# How Side Chains Shape a Minibinder's Interface with the DNA Polymerase III Chi Subunit

## The starting complex

The target was the chi subunit of DNA polymerase III from Alphaproteobacteria, possibly only one domain of it. In bacteria, this subunit belongs to the machinery that copies the chromosome.

Target sequence: MIISFYELINTSVESTLPKLVQKIYDAKLNCHILCDSQERLDALNATLWTFASLAFLPHGTEKDPKETHAENPIWLSLTLNKVNNPKVLISLKPELVTDSSFEKLIYFYDQNEKNIASQFNALKKQAPKAISWQQKLDGSWQKL

The binder was an 81-residue helical minibinder.

Starting binder sequence: GKSIEEVAKDLLKEMEKIEKKYRKKLKTPSKLFFFERQFGRMYIKFYDLLRINKDDPEKFLEESLKMMENFVKAFDILLKR

A model of the two together, with the target as the first chain:
């Protein structure tokens, strides 16, 4: 399992994460997005439909009819579950994930959300083999 | 060229062809229900493009064809997983 940390400096999680999700989808990998709040889940759900006017990313949440949940290639929830058999977990919660069934575990956070950012920085110390990326002012990523 | 109404009618026929194509491929009720919900989002985008481009039929056509292409690409990826 490959663990990565992505630190934002000048954009929001909601405006930035959809581009990463698009890349995972294009790689034909099922993705689970573990959200830190219902407010952020609802914002990401809406933004995934609209982040690029002509883009199309099929996704769903627990508010969708139950019979469709497992069909989602991109699944958003507040609790860690495997309803869509994901290979990639994107976690917005600063909590250690010990489930090794994922191919990739991606922690994604905004350094300007100071309380959460301090928790992610502490979590990095528990994952010394993880790859850390920091957003540059131009929006590109640099390896730390 | 064609009026905005003529372009819209032609595009709706193309969207119907896309719908029929995927309904033939999807064999389970859960996949069909999931498809119907995702396809409904394409109609929402279509009518938004029509509203935005009401005075520019060529741009409406170009952007709508790109939207439909992106839907087909996305759903073909989904069927291959």
């Amino acid at each position: 399992m490959i663990i990565s940390f992505y630190e934002l400096i000048n954009t929001s999680v909601e405006s930035t994460l959809p581009k990463l999700v698009q890349k995972i989808y294009d790689a034909k990998l099922n993705c689970h997005i573990l959200c830190d709040s219902q407010e952020r889940l609802d914002a990401l759900n809406a933004t995934l439909w609209t982040f690029a006017s002509l883009a199309f990313l099929p996704h769903g949440t627990e508010k969708d009819p139950k019979e469709t949940h497992a069909e989602n290639p991109i699944w958003l929830s507040l609790t860690l579950n495997k309803v869509n058999n994901p290979k990639v977990l994107i976690s917005l919660k600063p909590e250690l994930v010990t489930d090794s069934s994922f191919e990739k575990l991606i922690y994604f956070y905004d350094q300007n959300e100071k309380n959460i950012a301090s928790q992610f920085n502490a979590l990095k110390k528990q994952a010394p083999k993880a790859i850390s990326w920091q957003q540059k002012l131009d929006g590109s990523w640099q390896k730390l | 060229g064609k009026s905005i109404e003529e372009v819209a009618k032609d595009l709706l026929k193309e969207m119907e062809k896309i719908e029929k194509k995927y309904r033939k491929k999807l064999k389970t009720p859960s996949k069909l229900f999931f498809f119907e919900r995702q396809f409904g989002r394409m109609y929402i985008k279509f009518y938004d493009l029509l509203r935005i481009n009401k005075d520019d039929p060529e741009k409406f056509l170009e952007e709508s064809l790109k939207m439909m292409e992106n839907f087909v690409k996305a759903f073909d990826i989904l069927l291959k997983r």

Helices 2 and 3 of the binder faced the target. Along helix 2, Ser30, Lys31, Phe33, Phe34 and Arg37 met a rim running from the target's Asp64 to Asn72. Further along, Gln38 and Arg41 lay against the target's Trp49, and the Lys45 side chain hydrogen-bonded to the backbone of a target loop at Trp49, Ser53 and Ala55. Binder Leu49, Lys66 and Asn70 gathered around the target's Leu54. On helix 3, Phe71 covered the target's Phe56, Ala74 and Ile77 met its Tyr25, and Leu78 met its Pro73.

Structures and rankings alike were computed, never measured: each verdict on binding rests on a model's estimate of the interface. In every round, mutations were made to the template, the best-ranked design so far.

## The end of helix 3 and the charged rim

Round 1 carried Leu78→Ile. In the template, Leu78 sat near the end of helix 3, against the target's Pro73.

Computed binding went down, and the template stayed. Ile78 still touched Pro73 and added the target's Pro58, while Gln38 lost its contact with Trp49. Since both residues are equally greasy, side-chain shape is the likelier issue.

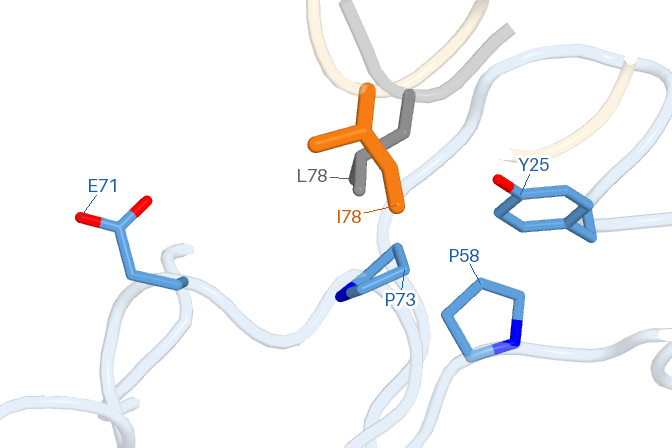
Leu78→Ile near the target's Tyr25, Pro58, Glu71 and Pro73, with the old side chain gray, the new one orange and the target's residues blue. Dashes in these pictures mark polar contacts in a single prediction; the discussion ignores those that don't recur across predictions.

Round 2 combined Lys31→Gln, Arg37→Val and Ala74→Asp. Lys31 and Arg37 had formed salt bridges with the target's Glu71 and Asp64, and Arg37 also lay on Pro65. Ala74 packed against Tyr25 and Phe56, and its backbone hydrogen-bonded to Tyr25.

The set was predicted to destabilize the complex severely, so it was dropped. The model gave no trustworthy placement for the new side chains. A negative charge set against two aromatic residues is a plausible cause, but the three mutations cannot be separated.

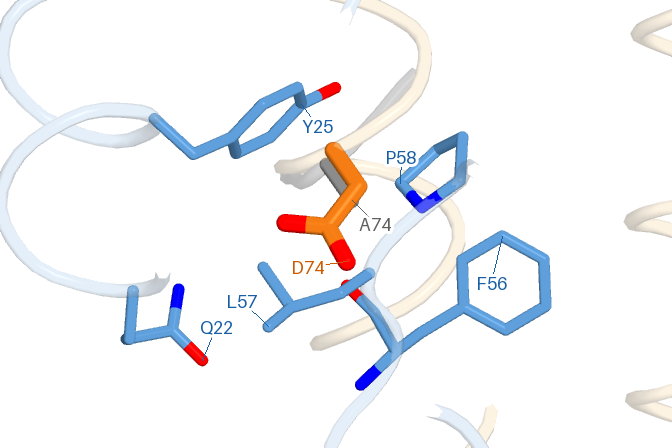
Ala74→Asp, laid onto the earlier design's pose, near the target's Gln22, Tyr25, Phe56, Leu57 and Pro58.

Round 3 made one mutation, Ser30→Ala, at the rim end of helix 2. Ser30 had packed against the target's Glu71 and hydrogen-bonded to it.

Computed binding stayed about level, and the template was kept. Ala30 made only slight contact with the target's Glu67, Thr68 and Glu71. The lost hydrogen bond was probably worth little here.

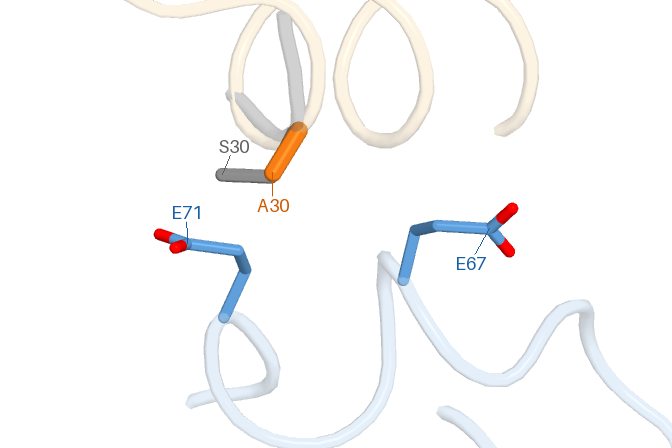
Ser30→Ala beside the target's Glu67 and Glu71.

## The nonpolar patches of both helices

Round 4 brought Phe33→Arg, Phe71→Tyr, Ile77→Met and Leu78→Arg together. Phe33 had rested on the target's Pro65, Glu67 and Thr68, Phe71 on Phe56, Ile77 on Tyr25 and Leu78 on Pro73.

The modelled interface deteriorated sharply, and the set was not carried forward. None of the four new side chains could be placed with confidence. Two positive charges in formerly nonpolar positions may have been costly, though the round cannot apportion the loss.

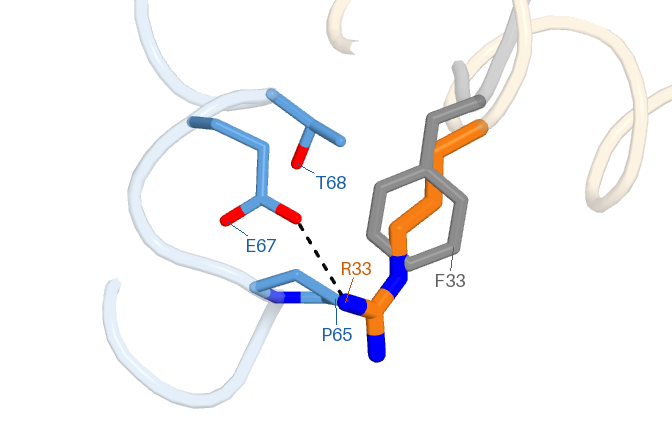
Phe33→Arg near the target's Pro65, Glu67 and Thr68.

Round 5 returned to the end of helix 3 with Leu78→Gln alone, again replacing the leucine that covered the target's Pro73.

This variant ranked far lower, leaving the template unchanged. No reliable position emerged for Gln78. With nothing else altered, the predicted loss belongs to this mutation, probably because a polar amide is a poor substitute for a greasy side chain against proline.

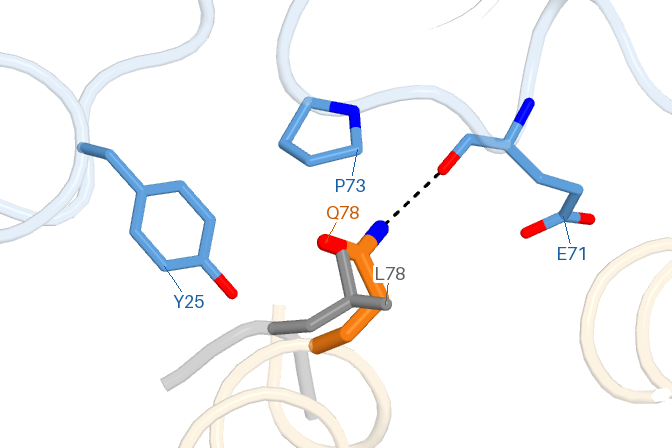
Leu78→Gln near the target's Tyr25, Glu71 and Pro73.

Round 6 tested Phe33→Leu, where the phenylalanine lay across the target's Pro65, Glu67 and Thr68.

Computed binding went up, and Leu33 entered the template. It kept the same neighbors, while Phe34 lost contact with the target's Pro58 and Gln38 with Trp49. The contacts do not explain the gain; a smaller nonpolar side chain may simply fit better.

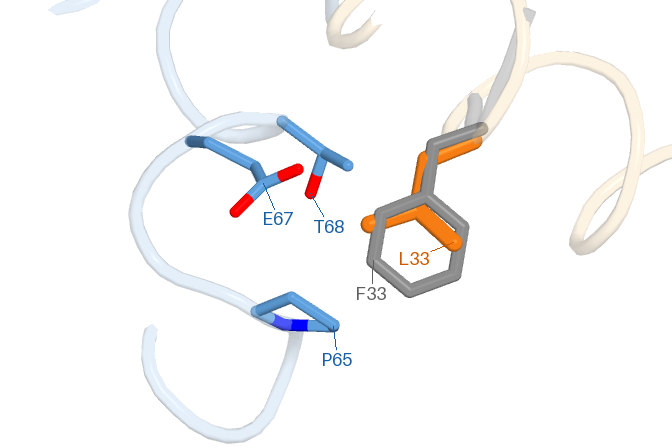
Phe33→Leu near the target's Pro65, Glu67 and Thr68.

## The middle of helix 2 and its neighbors

Round 7 joined Gln38→Arg, Leu49→Ile, Glu63→Arg and Ala74→Ser. In the new template, Gln38 packed on the target's Phe56 and Pro58, and its side chain hydrogen-bonded to the backbone of His59. Leu49 covered Leu54, which Glu63 only grazed. Ala74 packed on Tyr25 and Phe56 and hydrogen-bonded to Tyr25 through its own backbone.

The result was a large predicted loss, and the template stood. Arg38 kept the bond to His59, added one to Asn72 and touched Trp49 and Pro58, but gave up Phe56. Ile49 and Arg63 made only light contact around Leu54, and Ser74 kept its backbone bond without the packing. Phe34 regained Pro58, and Lys31 lost its salt bridge with Glu71. Reduced nonpolar contact may outweigh the added polar bond, though no single mutation can be blamed.

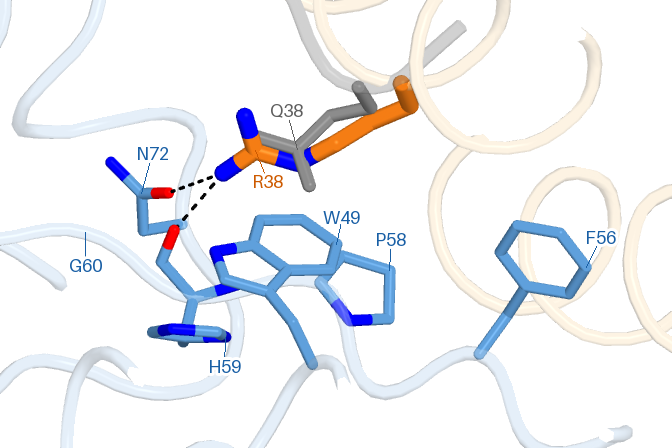
Gln38→Arg near the target's Trp49, Phe56, Pro58, His59, Gly60 and Asn72.

Round 8 combined Leu33→Ile, Phe34→His, Phe71→Gln and Leu78→Asp. Leu33 lay on the target's Pro65, Glu67 and Thr68, Phe34 on Thr68, Glu71 and Asn72, Phe71 on Phe56 and Leu78 on Pro73.

This variant was predicted to destabilize the complex strongly and was set aside. The model could not settle the replaced side chains. Putting polar or charged groups at several nonpolar contacts is a likely problem, but their shares remain unknown.

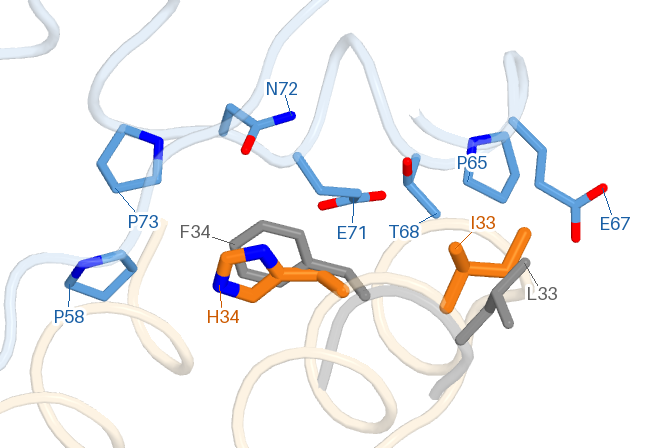
Phe34→His and Leu33→Ile, laid onto the earlier design's pose, near the target's Pro58, Pro65, Glu67, Thr68, Glu71, Asn72 and Pro73.

Round 9 carried Phe34→Leu, Gln38→Asn and Ile77→Tyr. Phe34 and Gln38 held the contacts just described, including Gln38's side-chain bond to the backbone of His59, while Ile77 packed on the target's Tyr25.

The trio ranked lower, so the template did not change. Leu34 only brushed its former neighbors. Asn38 moved to Trp49, giving up Phe56, Pro58 and the bond to His59, whereas Tyr77 kept Tyr25 and added Lys28. Elsewhere, Ser30 gained Glu67, Met42 gained Phe56, and Arg37 exchanged Pro65 for a bond to the His59 backbone; Ala74 lost Phe56. Smaller side chains at 34 and 38 may have cost contact, but the mutations were not separated.

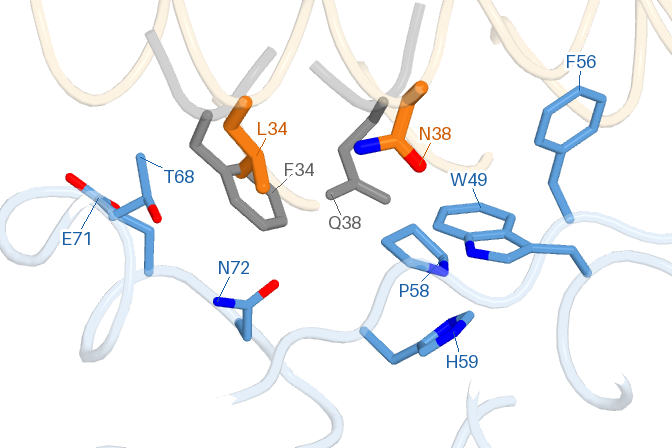
Gln38→Asn and Phe34→Leu near the target's Trp49, Phe56, Pro58, His59, Thr68, Glu71 and Asn72.

## Single positions along the contact face

Round 10 placed Leu78→Met against the target's Pro73, where the leucine had been packing.

Computed binding went down, and Leu78 was retained. Met78 still covered Pro73, while Phe34 regained Pro58 and Gln38 regained Trp49. These contacts do not account for the drop.

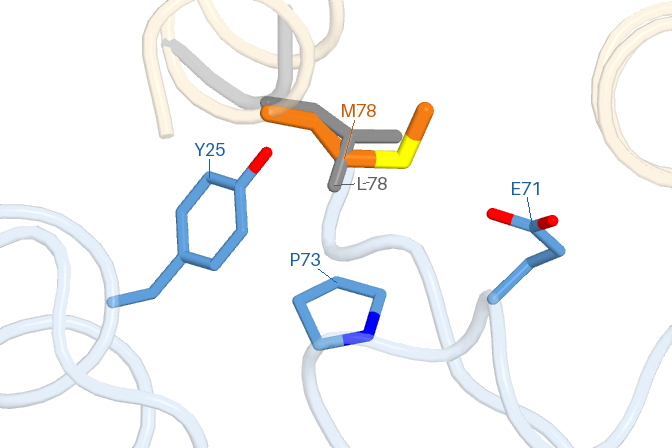
Leu78→Met near the target's Tyr25, Glu71 and Pro73.

Round 11 changed Arg41→His in the middle of helix 2, where the arginine lay against the target's Trp49.

The ranking was essentially unchanged, and the template stayed as it was. His41 still packed on Trp49, and Arg37 gained packing against Asp64. Keeping the tryptophan contact probably explains the tolerance.

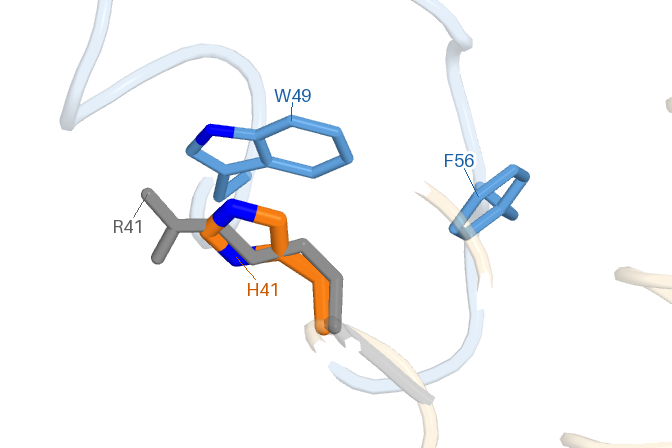
Arg41→His near the target's Trp49 and Phe56.

Round 12 isolated Phe34→Leu. The phenylalanine had packed on the target's Thr68, Glu71 and Asn72.

The modelled interface deteriorated greatly, and Phe34 remained. Leu34 held only Glu71. Nearby, Lys31 packed on Glu71 instead of forming a salt bridge, Leu33 lost Glu67, Gln38 swapped Phe56 for Trp49, and Met42 gained Phe56. Leucine is smaller and lacks an aromatic ring, which probably left this site poorly filled.

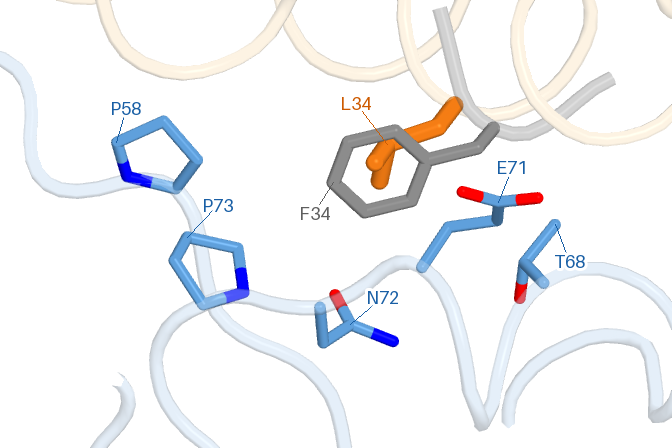
Phe34→Leu near the target's Pro58, Thr68, Glu71, Asn72 and Pro73.

Round 13 tried Arg37→Leu, replacing a side chain that formed a salt bridge with the target's Asp64 and packed on Pro65.

No clear change in predicted binding followed, and Arg37 stayed in the template. Leu37 packed on Pro65 and Thr68. That nonpolar contact may have made up for the missing salt bridge.

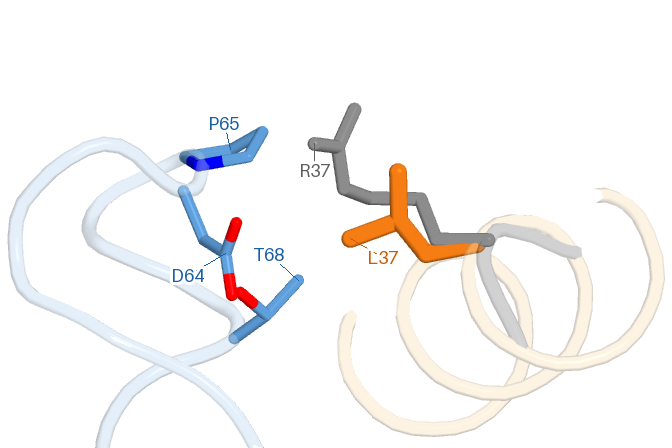
Arg37→Leu near the target's Asp64, Pro65 and Thr68.

## Both helices together

Round 14 united Ser30→Ala, Arg41→His and Met67→Leu. Ser30 hydrogen-bonded to the target's Glu71, Arg41 packed on Trp49, and Met67 on helix 3 made faint contact with Leu54.

The combination ranked higher and became the template. Leu67 now packed firmly on Leu54, His41 held Trp49, Ala30 touched the rim lightly, and Gln38 regained Trp49. The first two mutations had been neutral alone, so Met67→Leu is a reasonable candidate for the gain, although it was never tested by itself.

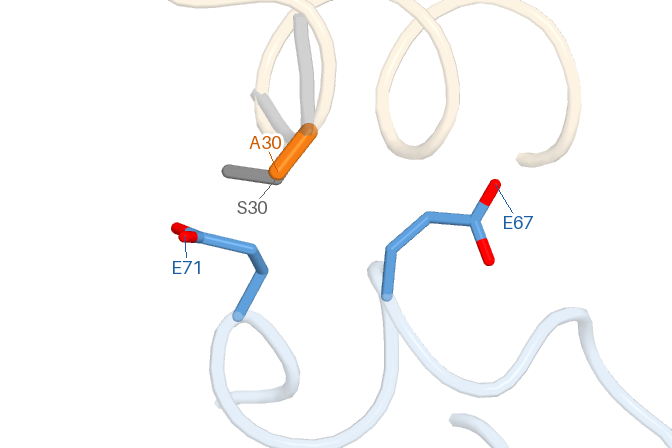
Ser30→Ala beside the target's Glu67 and Glu71.

Round 15 combined Phe34→Tyr, Leu49→Val and Leu78→Gln. Before the change, Phe34 packed on the target's Thr68, Glu71 and Asn72, Leu49 on Leu54 and Leu78 on Pro73.

A large predicted loss followed, and the set was rejected. Tyr34 kept its neighbors and added a hydrogen bond to Asn72; Val49 barely reached Leu54; Gln78 bonded to the backbone of Glu71. Gln38 lost its bond to His59, Ala74 its backbone bond to Tyr25, and Ile77 its packing there. Polar Gln78, costly alone in Round 5, is a likely contributor, but the others are not cleared.

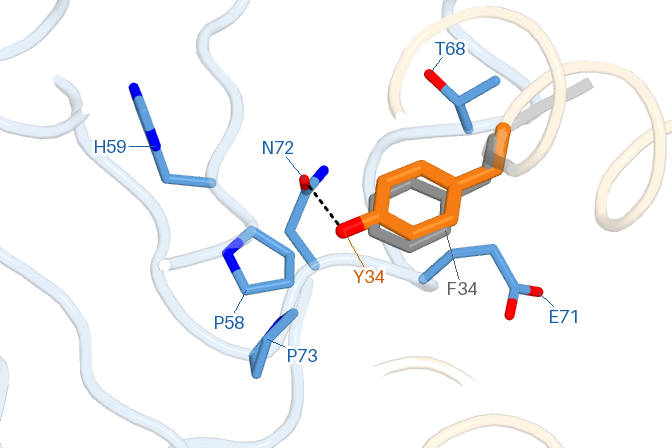
Phe34→Tyr near the target's Pro58, His59, Thr68, Glu71, Asn72 and Pro73.

Round 16 made four mutations: Leu33→Phe, Phe34→Leu, Arg37→Tyr and Ile77→Glu. Leu33 had covered the target's Pro65, Glu67 and Thr68, and Phe34 its Thr68, Glu71 and Asn72. Arg37 paired with Asp64 and packed on Pro65, while Ile77 lay on Tyr25 and Lys28.

Computed binding went down steeply, so none was kept. Phe33 touched Asp64, Pro65 and Thr68; Leu34 lost Asn72; Tyr37 turned to Trp49; and Glu77 formed a salt bridge with Lys28. His41 gained a hydrogen bond to Trp49, and Met42 and Lys45 gained Phe56, but Gln38 lost Pro58 and its bond to His59. Loss of the aromatic ring at 34, damaging alone in Round 12, probably contributed.

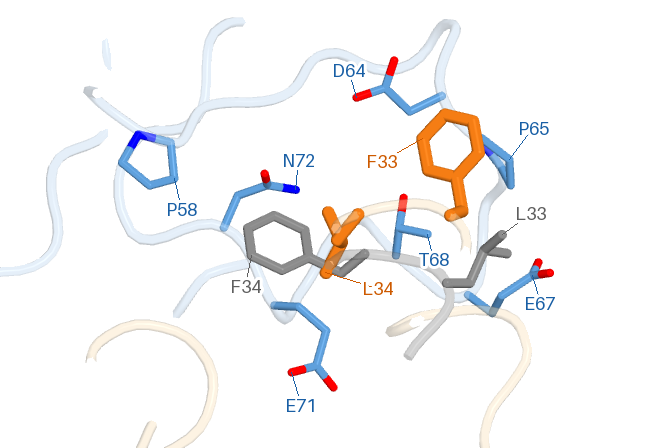
Phe34→Leu and Leu33→Phe near the target's Pro58, Asp64, Pro65, Glu67, Thr68, Glu71 and Asn72.

## The edges of the contact face

Round 17 changed Phe75→Val on helix 3. Phe75 had made only marginal contact with the target's Tyr25.

The mutation was predicted to stabilize the complex, and Val75 joined the template. Val75 itself had no lasting contact with the target. His41 gained Phe56 and Arg81 a salt bridge with Glu71, while Gln38 lost Trp49 and its bond to His59, and Ala74 lost its backbone bond to Tyr25. These mixed shifts do not explain the gain.

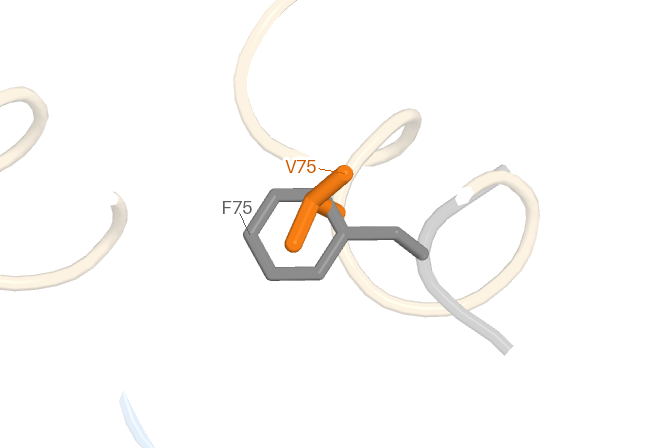
Phe75→Val, with no target residue close enough to be drawn.

Round 18 brought in Ser3→Thr, Met42→Phe, Tyr47→Lys and Glu63→Asp. Met42 packed on the target's Phe56 and Glu63 on Leu54; Ser3 and Tyr47 had no steady target contact.

The modelled interface improved, and all four mutations were carried forward. Phe42 and Asp63 kept the old contacts, and positions 3 and 47 remained without any. An aromatic side chain at 42 may suit Phe56 better, but the gain cannot be assigned to one mutation.

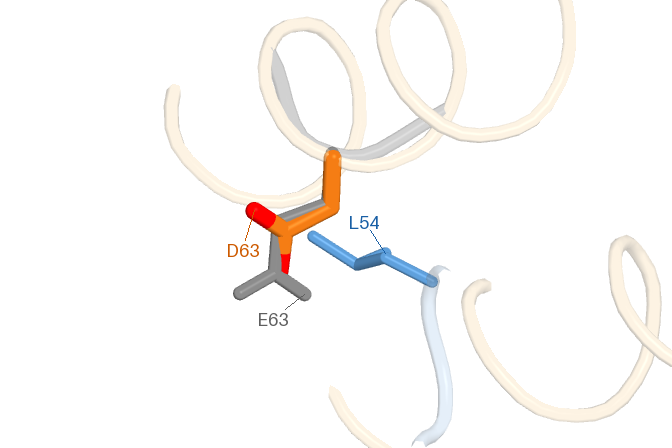
Glu63→Asp beside the target's Leu54.

Round 19 tested Asp63→Ser, with the aspartate packed on the target's Leu54.

Predicted binding was nearly the same, so Asp63 stayed. Ser63 only skimmed Leu54, which suggests that neither the charge nor the fuller contact matters much here.

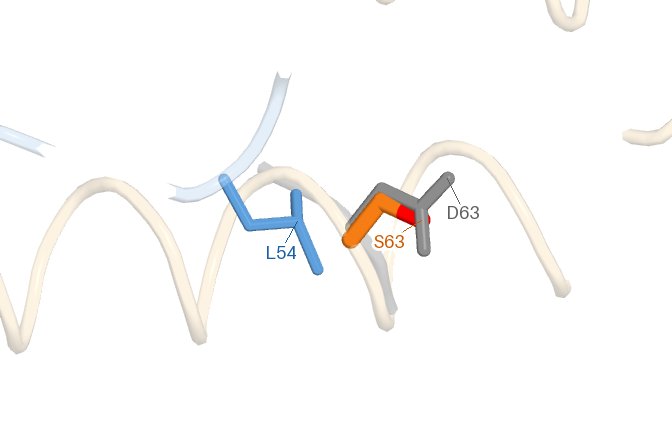
Asp63→Ser beside the target's Leu54.

## The finished complex

The best-ranked design overall was the one from Round 18, predicted to bind far better than the start. It combined Ser3→Thr, Ser30→Ala, Phe33→Leu, Arg41→His, Met42→Phe, Tyr47→Lys, Glu63→Asp, Met67→Leu and Phe75→Val.

Final binder sequence: GKTIEEVAKDLLKEMEKIEKKYRKKLKTPAKLLFFERQFGHFYIKFKDLLRINKDDPEKFLEDSLKLMENFVKAVDILLKR

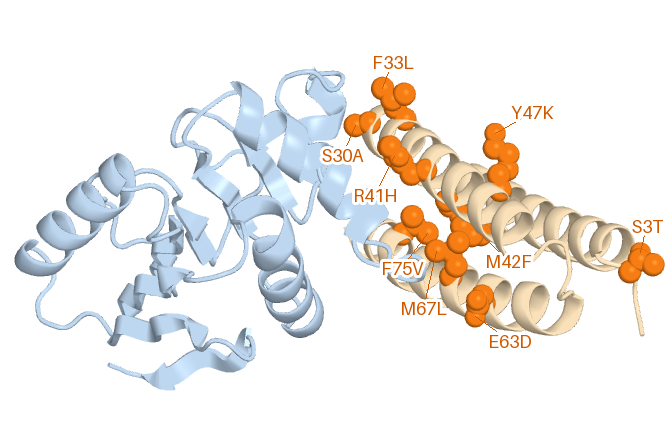
The whole final complex, with the target pale blue, the binder pale orange and the side chains that differ from the start shown as orange spheres.

## What this target wants from a binder

The predictions favor a mostly nonpolar contact face on helices 2 and 3. The clearest demands are at binder positions 34 and 78. Phenylalanine is favored at 34, against the target's Thr68, Glu71 and Asn72: leucine alone was very costly, and histidine and tyrosine appeared only in losing sets. Leucine is favored at 78, against Pro73. Isoleucine and methionine ranked lower, glutamine much lower, and charged replacements appeared only in sets that failed in the model.

At 33, leucine outranked phenylalanine in a direct comparison, while arginine and isoleucine were seen only in losing combinations. Around the target's Leu54 and Phe56, leucine at 67 and phenylalanine at 42 arrived with gains but were not isolated. Leu49, Phe71, Ala74 and Ile77 are sensible to keep, since every set that altered them lost, though none was tested alone. The same caution applies to Gln38. Lys45 and Asn70, whose side chains bond to the target's backbone, were never varied.

Other positions look more forgiving. Serine or alanine at 30, arginine or histidine at 41, arginine or leucine at 37, and aspartate or serine at 63 ranked about equally in single tests. Valine at 75 is favored for reasons the contacts do not show.

What the predictions advise against most clearly is a polar side chain at 78 or the loss of the aromatic ring at 34. An added hydrogen bond or salt bridge did not rescue the sets that disturbed the nonpolar face. Whether any of these designs truly binds remains unknown until it is measured.